# Nanobody mutations at a helical surface of YesS

The nanobody covers a mostly helical surface of YesS, an HTH-type transcriptional regulator from Trichococcus, where leucines, histidines and a tyrosine lie among charged side chains. Every structure and binding outcome described here comes from computation, and none has been measured.

Target sequence: MELARTFEEETKGQQLHQNQVVTEALAIIEKDYRTLSLEMLAQQLGFNKNYLGNLIKKETGDTFKQLLQRQRMLHAHHLLLYSNYSMEEISEEIGYLDTSYFFRSFKKTHGKTPGQIREEALHRDL

Starting nanobody: QWQLVESGGGLVQAGGSLRLSCTASGRIIRYYLMGWYRQTAGNEREWVAYIDVYRKTKYADSVKGRFTISRDNAKNTVYLQMNSLKPEDTAVYYCAADRLFGTPPTNPGDYDSWGQGTPVTVSS

Folding the sequences together gives this model.
Amino acid sequence: MELARTFEEETKGQQLHQNQVVTEALAIIEKDYRTLSLEMLAQQLGFNKNYLGNLIKKETGDTFKQLLQRQRMLHAHHLLLYSNYSMEEISEEIGYLDTSYFFRSFKKTHGKTPGQIREEALHRDL
Amino acid sequence: QWQLVESGGGLVQAGGSLRLSCTASGRIIRYYLMGWYRQTAGNEREWVAYIDVYRKTKYADSVKGRFTISRDNAKNTVYLQMNSLKPEDTAVYYCAADRLFGTPPTNPGDYDSWGQGTPVTVSS
């Protein structure tokens, strides 16, 4: 009885803490995705790099690298819809040096090219 | 892969209100368009509302002004507040996640994942 209850309390405490850590990690990714590394994130949160990487994958279903890419693509998508930035300007703003890599990454994530997304938005919203 | 779990359904009198919830696990909803559909027996699922990653919303004409969709990305949950309920709102309500960014979903086959549904009955 006592041991089983203590184990349950420790397990719930660990899960709550792990959820809080991941929530903080996601906020940092949203803000700093352009330059953030897993090593920097782990140092900022006070964890071992491999532990944090595994926790992120467990809790979000994505690796740290995948989450960075999702955040970059989200910002790129927003700029496509709500700015007049050129494709080169969007690539630079989201932290890519190579516009061709931006095109391939965007199409892989969205199933359409950046130009297709912008064209569709212009016809729909005008 | 990931799971969507709807809750908050039940029996309510016409004119009443219900709040449906959909909580995701295995993935985070921050990067997905989230939608609500409903289905009566023998019919195809009917789109009700969606909320995109920028929190912009759209509603089916039959529910506009009565239903409100919202999202709490920190709780990994999407909500449907249903007010001024009518008997014709009786259905099983489903939460869905769209794997295509920013594309308004009009076809049930376009969604990446579905919940198991929560029944809503509005009595007259």
């Amino acid at each position: 009885m006592e041991l089983a209850r203590t184990f349950e309390e420790e397990t719930k405490g660990q899960q709550l803490h792990q959820n809080q850590v991941v929530t903080e990690a996601l906020a940092i990714i949203e803000k700093d995705y352009r330059t953030l590394s897993l090593e920097m994130l782990a140092q900022q949160l006070g964890f071992n790099k491999n532990y944090l990487g595994n926790l992120i994958k467990k809790e979000t279903g994505d690796t740290f690298k995948q989450l960075l890419q999702r955040q970059r693509m989200l910002h790129a998508h927003h700029l496509l819809l709500y700015s007049n930035y050129s494709m080169e300007e969007i690539s630079e703003e989201i932290g890519y040096l190579d516009t061709s890599y931006f095109f391939r990454s965007f199409k892989k994530t969205h199933g359409k090219t950046p130009g297709q997304i912008r064209e569709e938005a212009l016809h729909r919203d005008l | 892969q990931w799971q969507l779990v709807e809750s908050g359904g039940g029996l309510v009198q016409a004119g009443g209100s219900l709040r449906l919830s959909c909580t995701a696990s295995g993935r985070i909803i921050r990067y997905y368009l989230m939608g609500w559909y409903r289905q009566t027996a023998g019919n195809e699922r009917e789109w009700v509302a969606y909320i995109d990653v920028y929190r912009k919303t759209k509603y089916a004409d039959s529910v506009k002004g009565r239903f409100t969709i919202s999202r709490d990305n920190a709780k990994n949950t999407v909500y449907l507040q249903m007010n001024s309920l009518k008997p014709e709102d009786t259905a099983v309500y489903y939460c869905a996640a769209d794997r295509l960014f920013g594309t308004p979903p009009t076809n049930p086959g376009d969604y990446d994942s579905w919940g198991q549904g929560t029944p809503v009955t509005v009595s007259s």

Residues are numbered sequentially along each chain, without an antibody numbering scheme. Each variant is made from and compared with the working design, the best one so far. CDR1, CDR2 and CDR3 are the nanobody's binding loops.

## Tyr31 to Phe and Tyr32 to Phe

In CDR1, Tyr31 lies against target Leu67, Arg70, Gln71 and Leu74 and hydrogen-bonds to Gln71, while Tyr32 grazes Arg70. What happens when both become Phe?

Predicted affinity decreases, and no reliable pose emerges. Phe lacks the hydroxyl that probably bonds to target Gln71, though either mutation could be responsible.

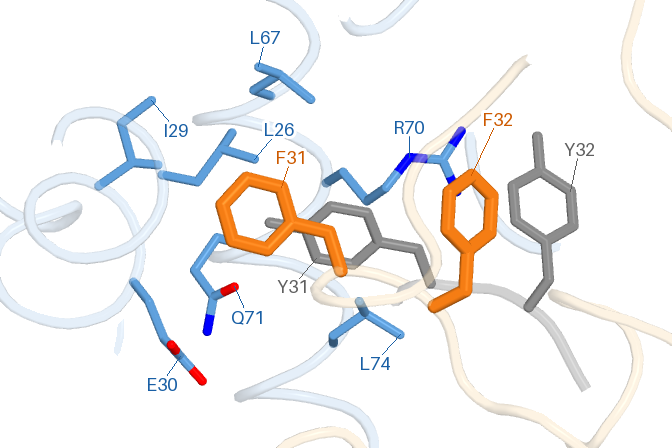
Tyr31 to Phe and Tyr32 to Phe, with old side chains gray, new ones orange, and target residues, including Arg70 and Gln71, blue. Each close-up shows one of several predicted models, with close polar atoms joined by dashes; the text follows the consensus of the predictions, so the two can differ.

## Arg99 to Pro

Arg99 in CDR3 has no consistent target partner. Does Pro suit this position?

Predicted binding is weaker, and the nanobody's placement is uncertain. Contacts offer no explanation, but proline may restrict the loop's backbone unfavorably.

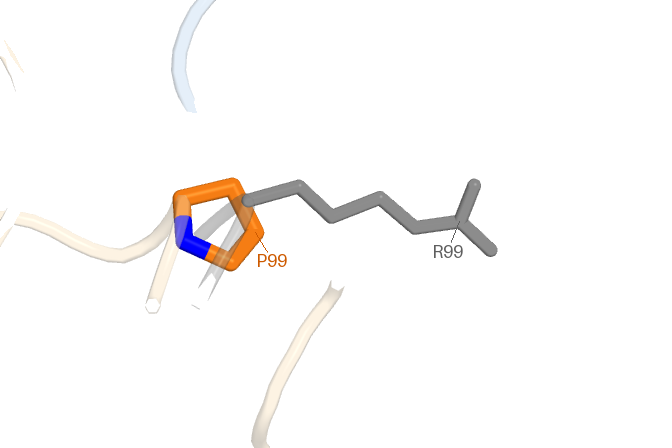
Arg99 to Pro, with no target residue close enough to draw.

## Arg55 to Gly and Phe101 to Thr

Arg55 in CDR2 makes no lasting target contact, while Phe101 in CDR3 rests on target Thr109 and His110. How do the smaller Gly55 and Thr101 fare?

Predicted affinity increases, and this variant becomes the working design. Gly55 has no steady partner, and Thr101 only brushes target His110, Lys112, Ile117 and Glu120. Nanobody Leu100 now packs against target His77 and His110, while nanobody Lys56 leaves target Tyr82. Removing the ring may let CDR3 settle differently, but neither mutation can be credited alone.

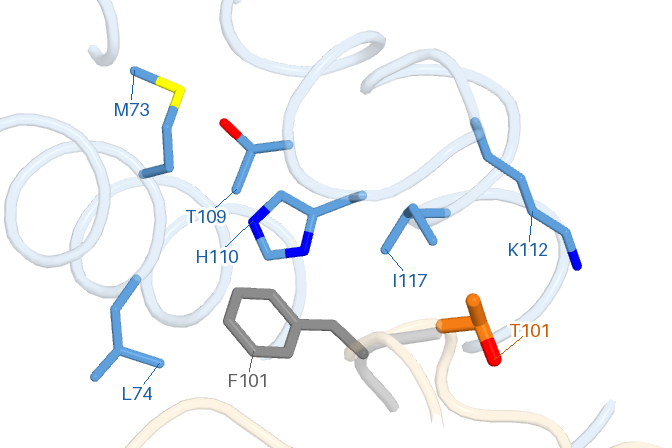
Phe101 to Thr, with target Thr109, His110, Lys112 and Ile117.

## Arg99 to Pro alongside Gly55 and Thr101

In the new working design, nanobody Arg99 leans on target His110. What does Pro do in this setting?

The mutation is predicted to destabilize the complex. Pro99 keeps no regular target contact, plausibly because its short ring lacks arginine's reach.

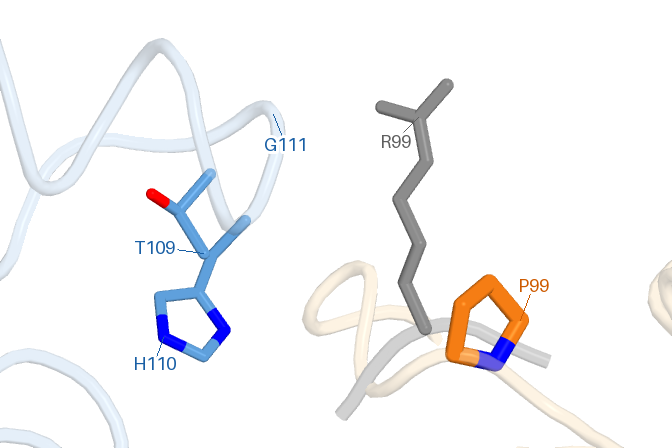
Arg99 to Pro, with target Thr109, His110 and Gly111.

## Asp98 to Ser

Asp98 in CDR3 does not consistently touch the target. Does changing it to the neutral Ser matter?

Predicted binding is stronger, so Ser98 joins Gly55 and Thr101 in the working design. Ser98 has no steady partner either, but the backbones of nanobody Thr101 and Gly102 gain hydrogen bonds to target His77 and Glu120, respectively. The effect seems indirect, perhaps through a change in loop shape.

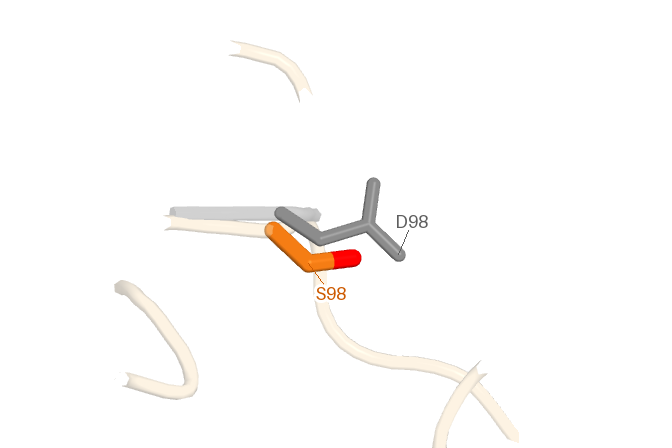
Asp98 to Ser, with no target residue near enough to show.

## Gly102 to Glu

The backbone of Gly102 in CDR3 bonds to target Glu120. What follows when Glu replaces this glycine?

Predicted affinity decreases sharply, leaving no dependable pose. Glu would bring negative charge near target Glu120 and may also disfavor a backbone shape that glycine allows.

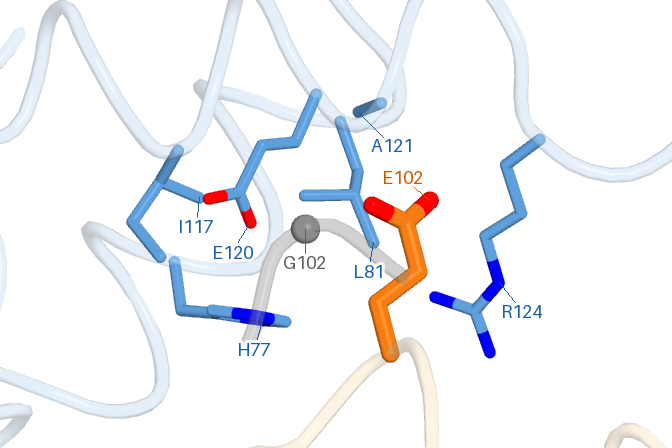
Gly102 to Glu, laid onto the earlier design's pose, with target His77, Glu120 and Arg124.

## Tyr31 to Arg and Arg99 to Tyr

Nanobody Tyr31 contacts target Arg70, Gln71 and Leu74, and nanobody Arg99 meets target His110. What if the two exchange side chains?

The exchange is predicted to destabilize the complex greatly, and no clear pose results. Arg31 might be repelled by target Arg70, although its effect cannot be separated from that of Tyr99.

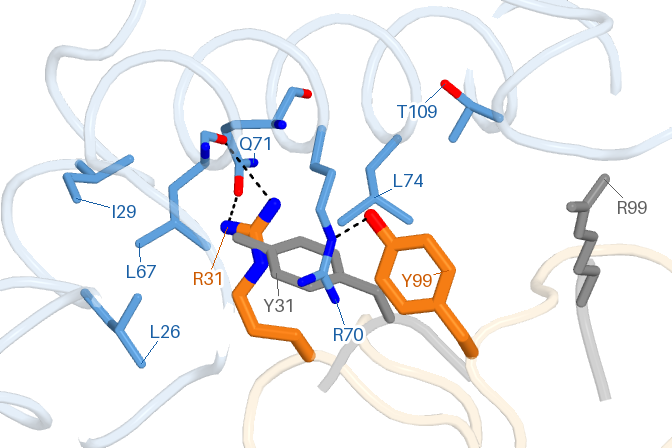
Tyr31 to Arg and Arg99 to Tyr, with target Arg70, Gln71, Leu74 and Thr109.

## Lys58 to Glu

Lys58 in CDR2 forms a salt bridge with target Asp125. What does reversing its charge do?

Predicted binding is much weaker, with no trustworthy placement. Glu58 probably turns an attraction into repulsion between two carboxylates.

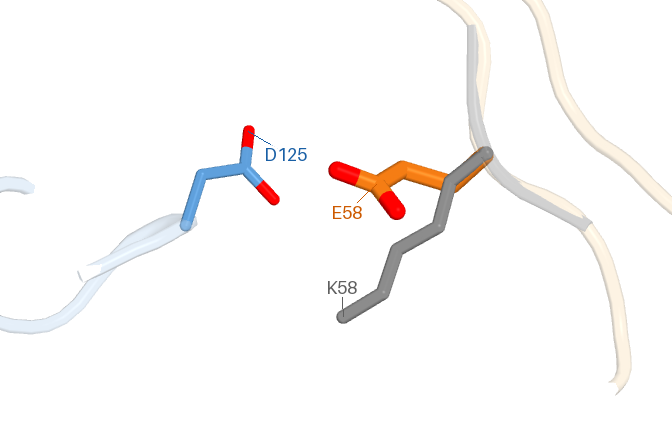
Lys58 to Glu, laid onto the earlier design's pose, with target Asp125.

## Tyr50 to Trp and Arg99 to Leu

Tyr50 in CDR2 lacks a regular target contact, whereas nanobody Arg99 touches target His110. How do Trp50 and Leu99 compare?

Predicted affinity decreases steeply, and the nanobody adopts a different pose. Trp50 finds no lasting partner, and Leu99 sits against target Leu67. Leucine may favor that nonpolar neighbor, or the larger Trp may disturb the loops.

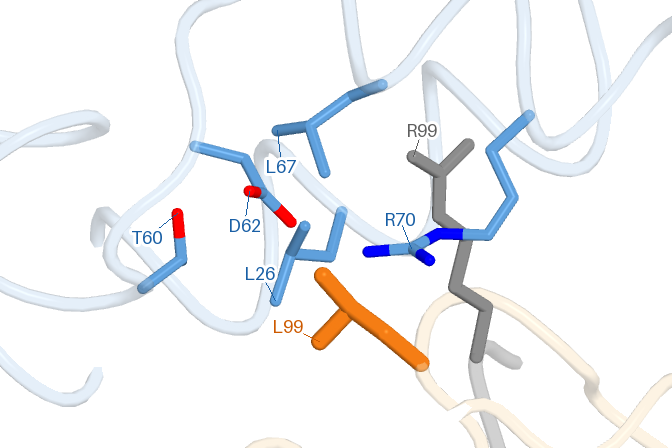
Arg99 to Leu, with the old binder laid onto the new pose near target Leu26, Leu67 and Arg70.

## Arg99 to Pro alongside Ser98

With Ser98 beside it, nanobody Arg99 still rests on target His110. How does Pro fare here?

Predicted binding is weaker, and Pro99 loses that contact. Proline is unfavorable in all three backgrounds, including one without the contact, which suggests a cost in backbone shape.

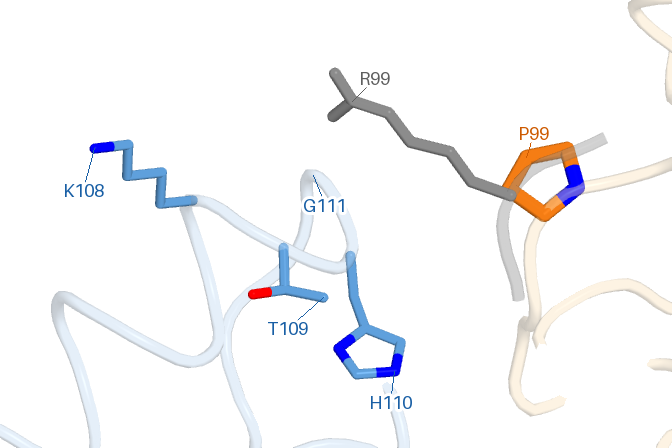
Arg99 to Pro, with target Lys108, Thr109 and His110.

## Thr101 to Met and Gly102 to Leu

These CDR3 residues bond through their backbones to target His77 and Glu120. What comes of installing the nonpolar Met101 and Leu102?

The pair is predicted to destabilize the complex severely. In a shifted pose, Met101 contacts target Leu74 and Thr109, with a backbone bond to the latter, and Leu102 meets target His77 and His110. Nanobody Tyr31 and Arg99 also gain contacts, but nanobody Arg27 loses its salt bridge to target Asp62, and Tyr54 its hydrogen bond to target His77. The added packing apparently cannot repay the lost polar interactions.

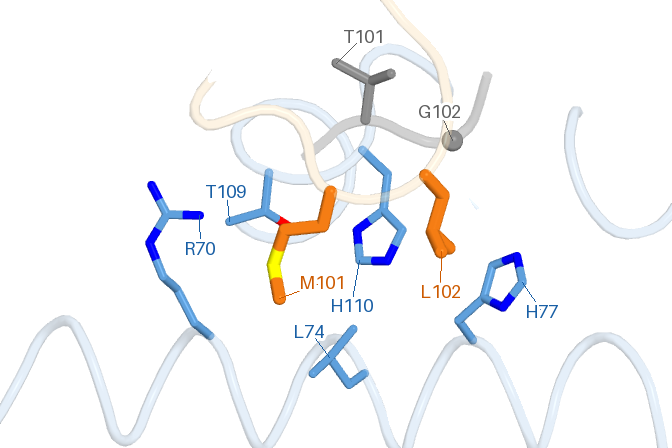
Thr101 to Met and Gly102 to Leu, with the old binder laid onto the new pose near target Leu74, His77 and Thr109.

## Asp52 to Thr and Gly102 to Glu

Asp52 in CDR2 has no consistent target contact, while nanobody Gly102 bonds to target Glu120. How do Thr52 and Glu102 behave together?

Predicted binding is far weaker, and the pose is unresolved. Glu102 alone has a similar effect, so it is probably sufficient to explain the result.

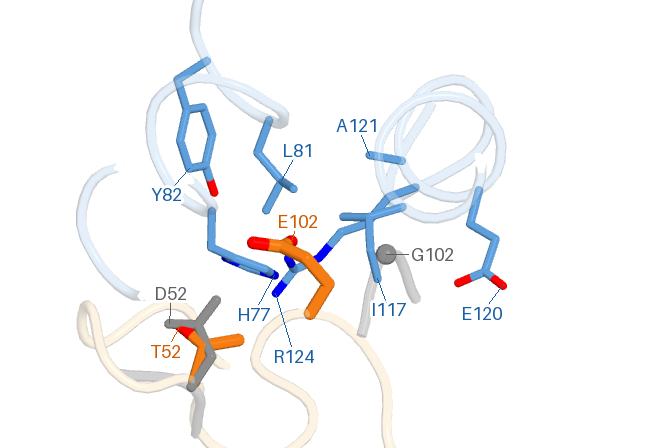
Asp52 to Thr and Gly102 to Glu, laid onto the earlier design's pose, with target His77, Tyr82 and Glu120.

## Gly55 to Arg and Thr101 to Met

Nanobody Gly55 has no steady partner, and Thr101 makes its backbone bond to target His77. What if Arg55 returns together with Met101?

Predicted affinity decreases. Arg55 remains unengaged, while Met101 spreads across target Arg70, Met73, Leu74, Thr109 and His110. The pose shifts, and nanobody Arg27 trades its salt bridge for contact with target Thr60 and Gly61. Both posed Met101 variants shift, hinting that the longer side chain displaces the nanobody.

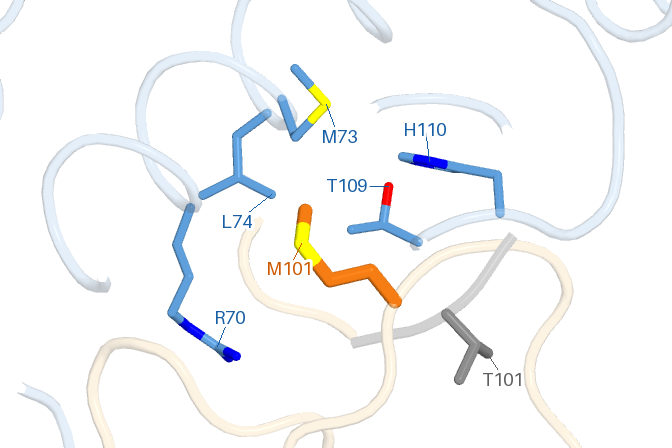
Thr101 to Met, with the old binder laid onto the new pose near target Met73, Leu74 and His110.

## Thr101 to Tyr

Nanobody Thr101 engages target His77 through its backbone. What does Tyr do here as the only mutation?

It is predicted to destabilize the complex substantially. Tyr101 lies against target Arg70, Leu74 and His110 and forms a backbone bond with target Thr109. As the pose shifts, nanobody Tyr54, Leu100 and Gly102 lose their respective contacts with target Tyr82, His77 and Glu120. Bulk here seems to gain local contacts at the expense of others.

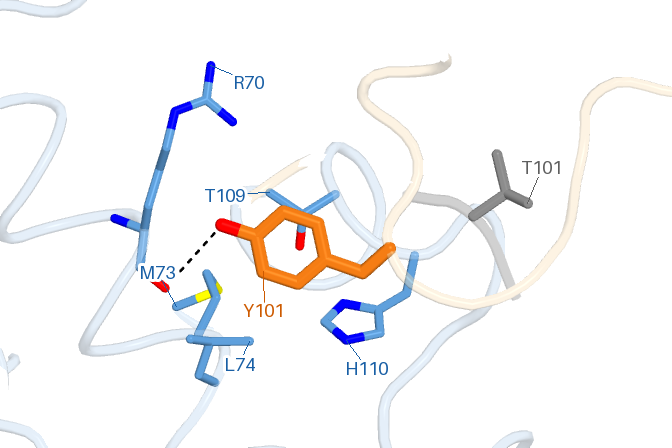
Thr101 to Tyr, with the old binder laid onto the new pose near target Arg70, Leu74 and His110.

## Tyr54 to Ala and Thr101 to Met

Tyr54 in CDR2 nestles among target Leu74, His77, His78 and Tyr82, hydrogen-bonding to His77 and the His78 backbone. Nanobody Thr101 also bonds to target His77. What results from Ala54 with Met101?

Predicted affinity decreases greatly, and no convincing pose appears. Ala lacks both ring and hydroxyl, a likely cost, but Met101 may contribute too.

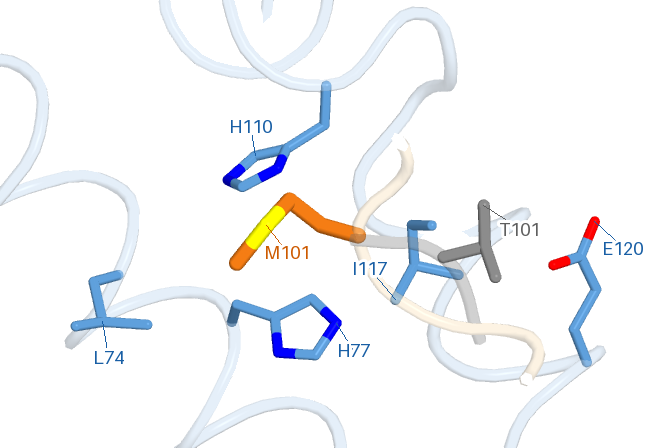
Thr101 to Met, laid onto the earlier design's pose, with target Leu74, His77 and His110.

## Arg99 to Trp

Nanobody Arg99 lies against target His110. How does the broad ring system of Trp compare?

Predicted binding is much weaker. Trp99 contacts target Arg70, Thr109 and His110, hydrogen-bonding to His110 and the Thr109 backbone. However, nanobody Leu100 leaves target His110, and Gly102 loses its bond to target Glu120, suggesting that Trp dislodges the rest of the loop.

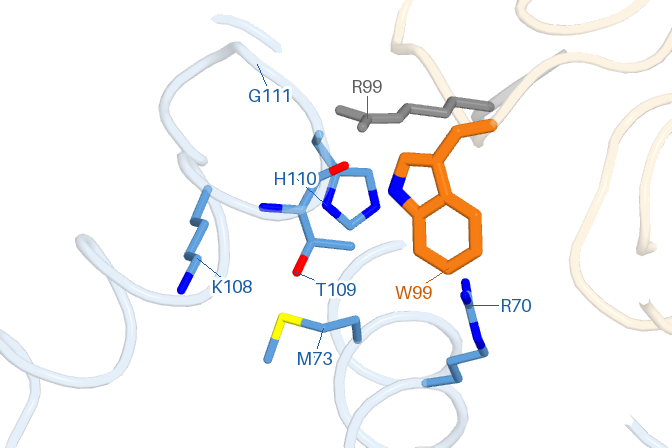
Arg99 to Trp, with target Arg70, Thr109 and His110.

## The design with Arg55 to Gly, Asp98 to Ser and Phe101 to Thr

The best design overall carries these three mutations. Its predicted binding is far stronger than that of the starting nanobody, and its interface is modelled with moderate confidence.

Final sequence: QWQLVESGGGLVQAGGSLRLSCTASGRIIRYYLMGWYRQTAGNEREWVAYIDVYGKTKYADSVKGRFTISRDNAKNTVYLQMNSLKPEDTAVYYCAASRLTGTPPTNPGDYDSWGQGTPVTVSS

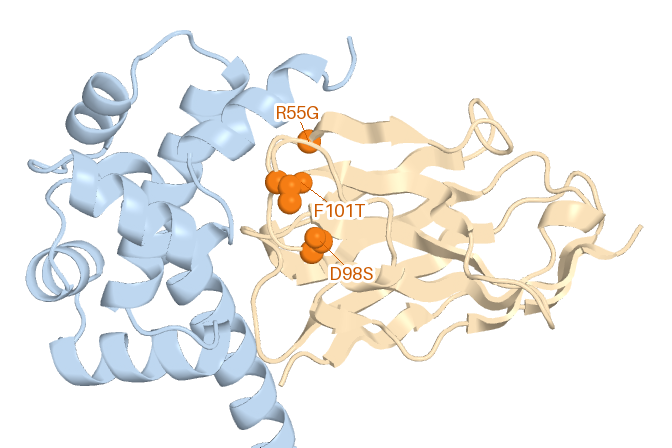
The whole final complex, with the target pale blue, the nanobody pale orange and side chains that differ from the start as orange spheres.

## What YesS wants from a binder

The predictions favor keeping nanobody Tyr31 and Tyr54, whose rings and hydrogen bonds engage the helix around target Leu74, although neither is mutated alone. They also favor a positive side chain at nanobody position 58, opposite target Asp125. In CDR1, the salt bridges of Arg27 and Arg30 and the packing of Ile28 are modelled but untested.

In CDR3, the preferred pattern is a small, neutral Ser98, a flexible Arg99, Leu100 against the target's histidines, and compact Thr101 and Gly102, whose backbones bond to target His77 and Glu120. The predictions argue against Pro or Trp at nanobody position 99, bulk at 101, and Glu at 58 or 102. On this surface, they favor side chains that preserve their neighbors' interactions over those that simply touch more of the target.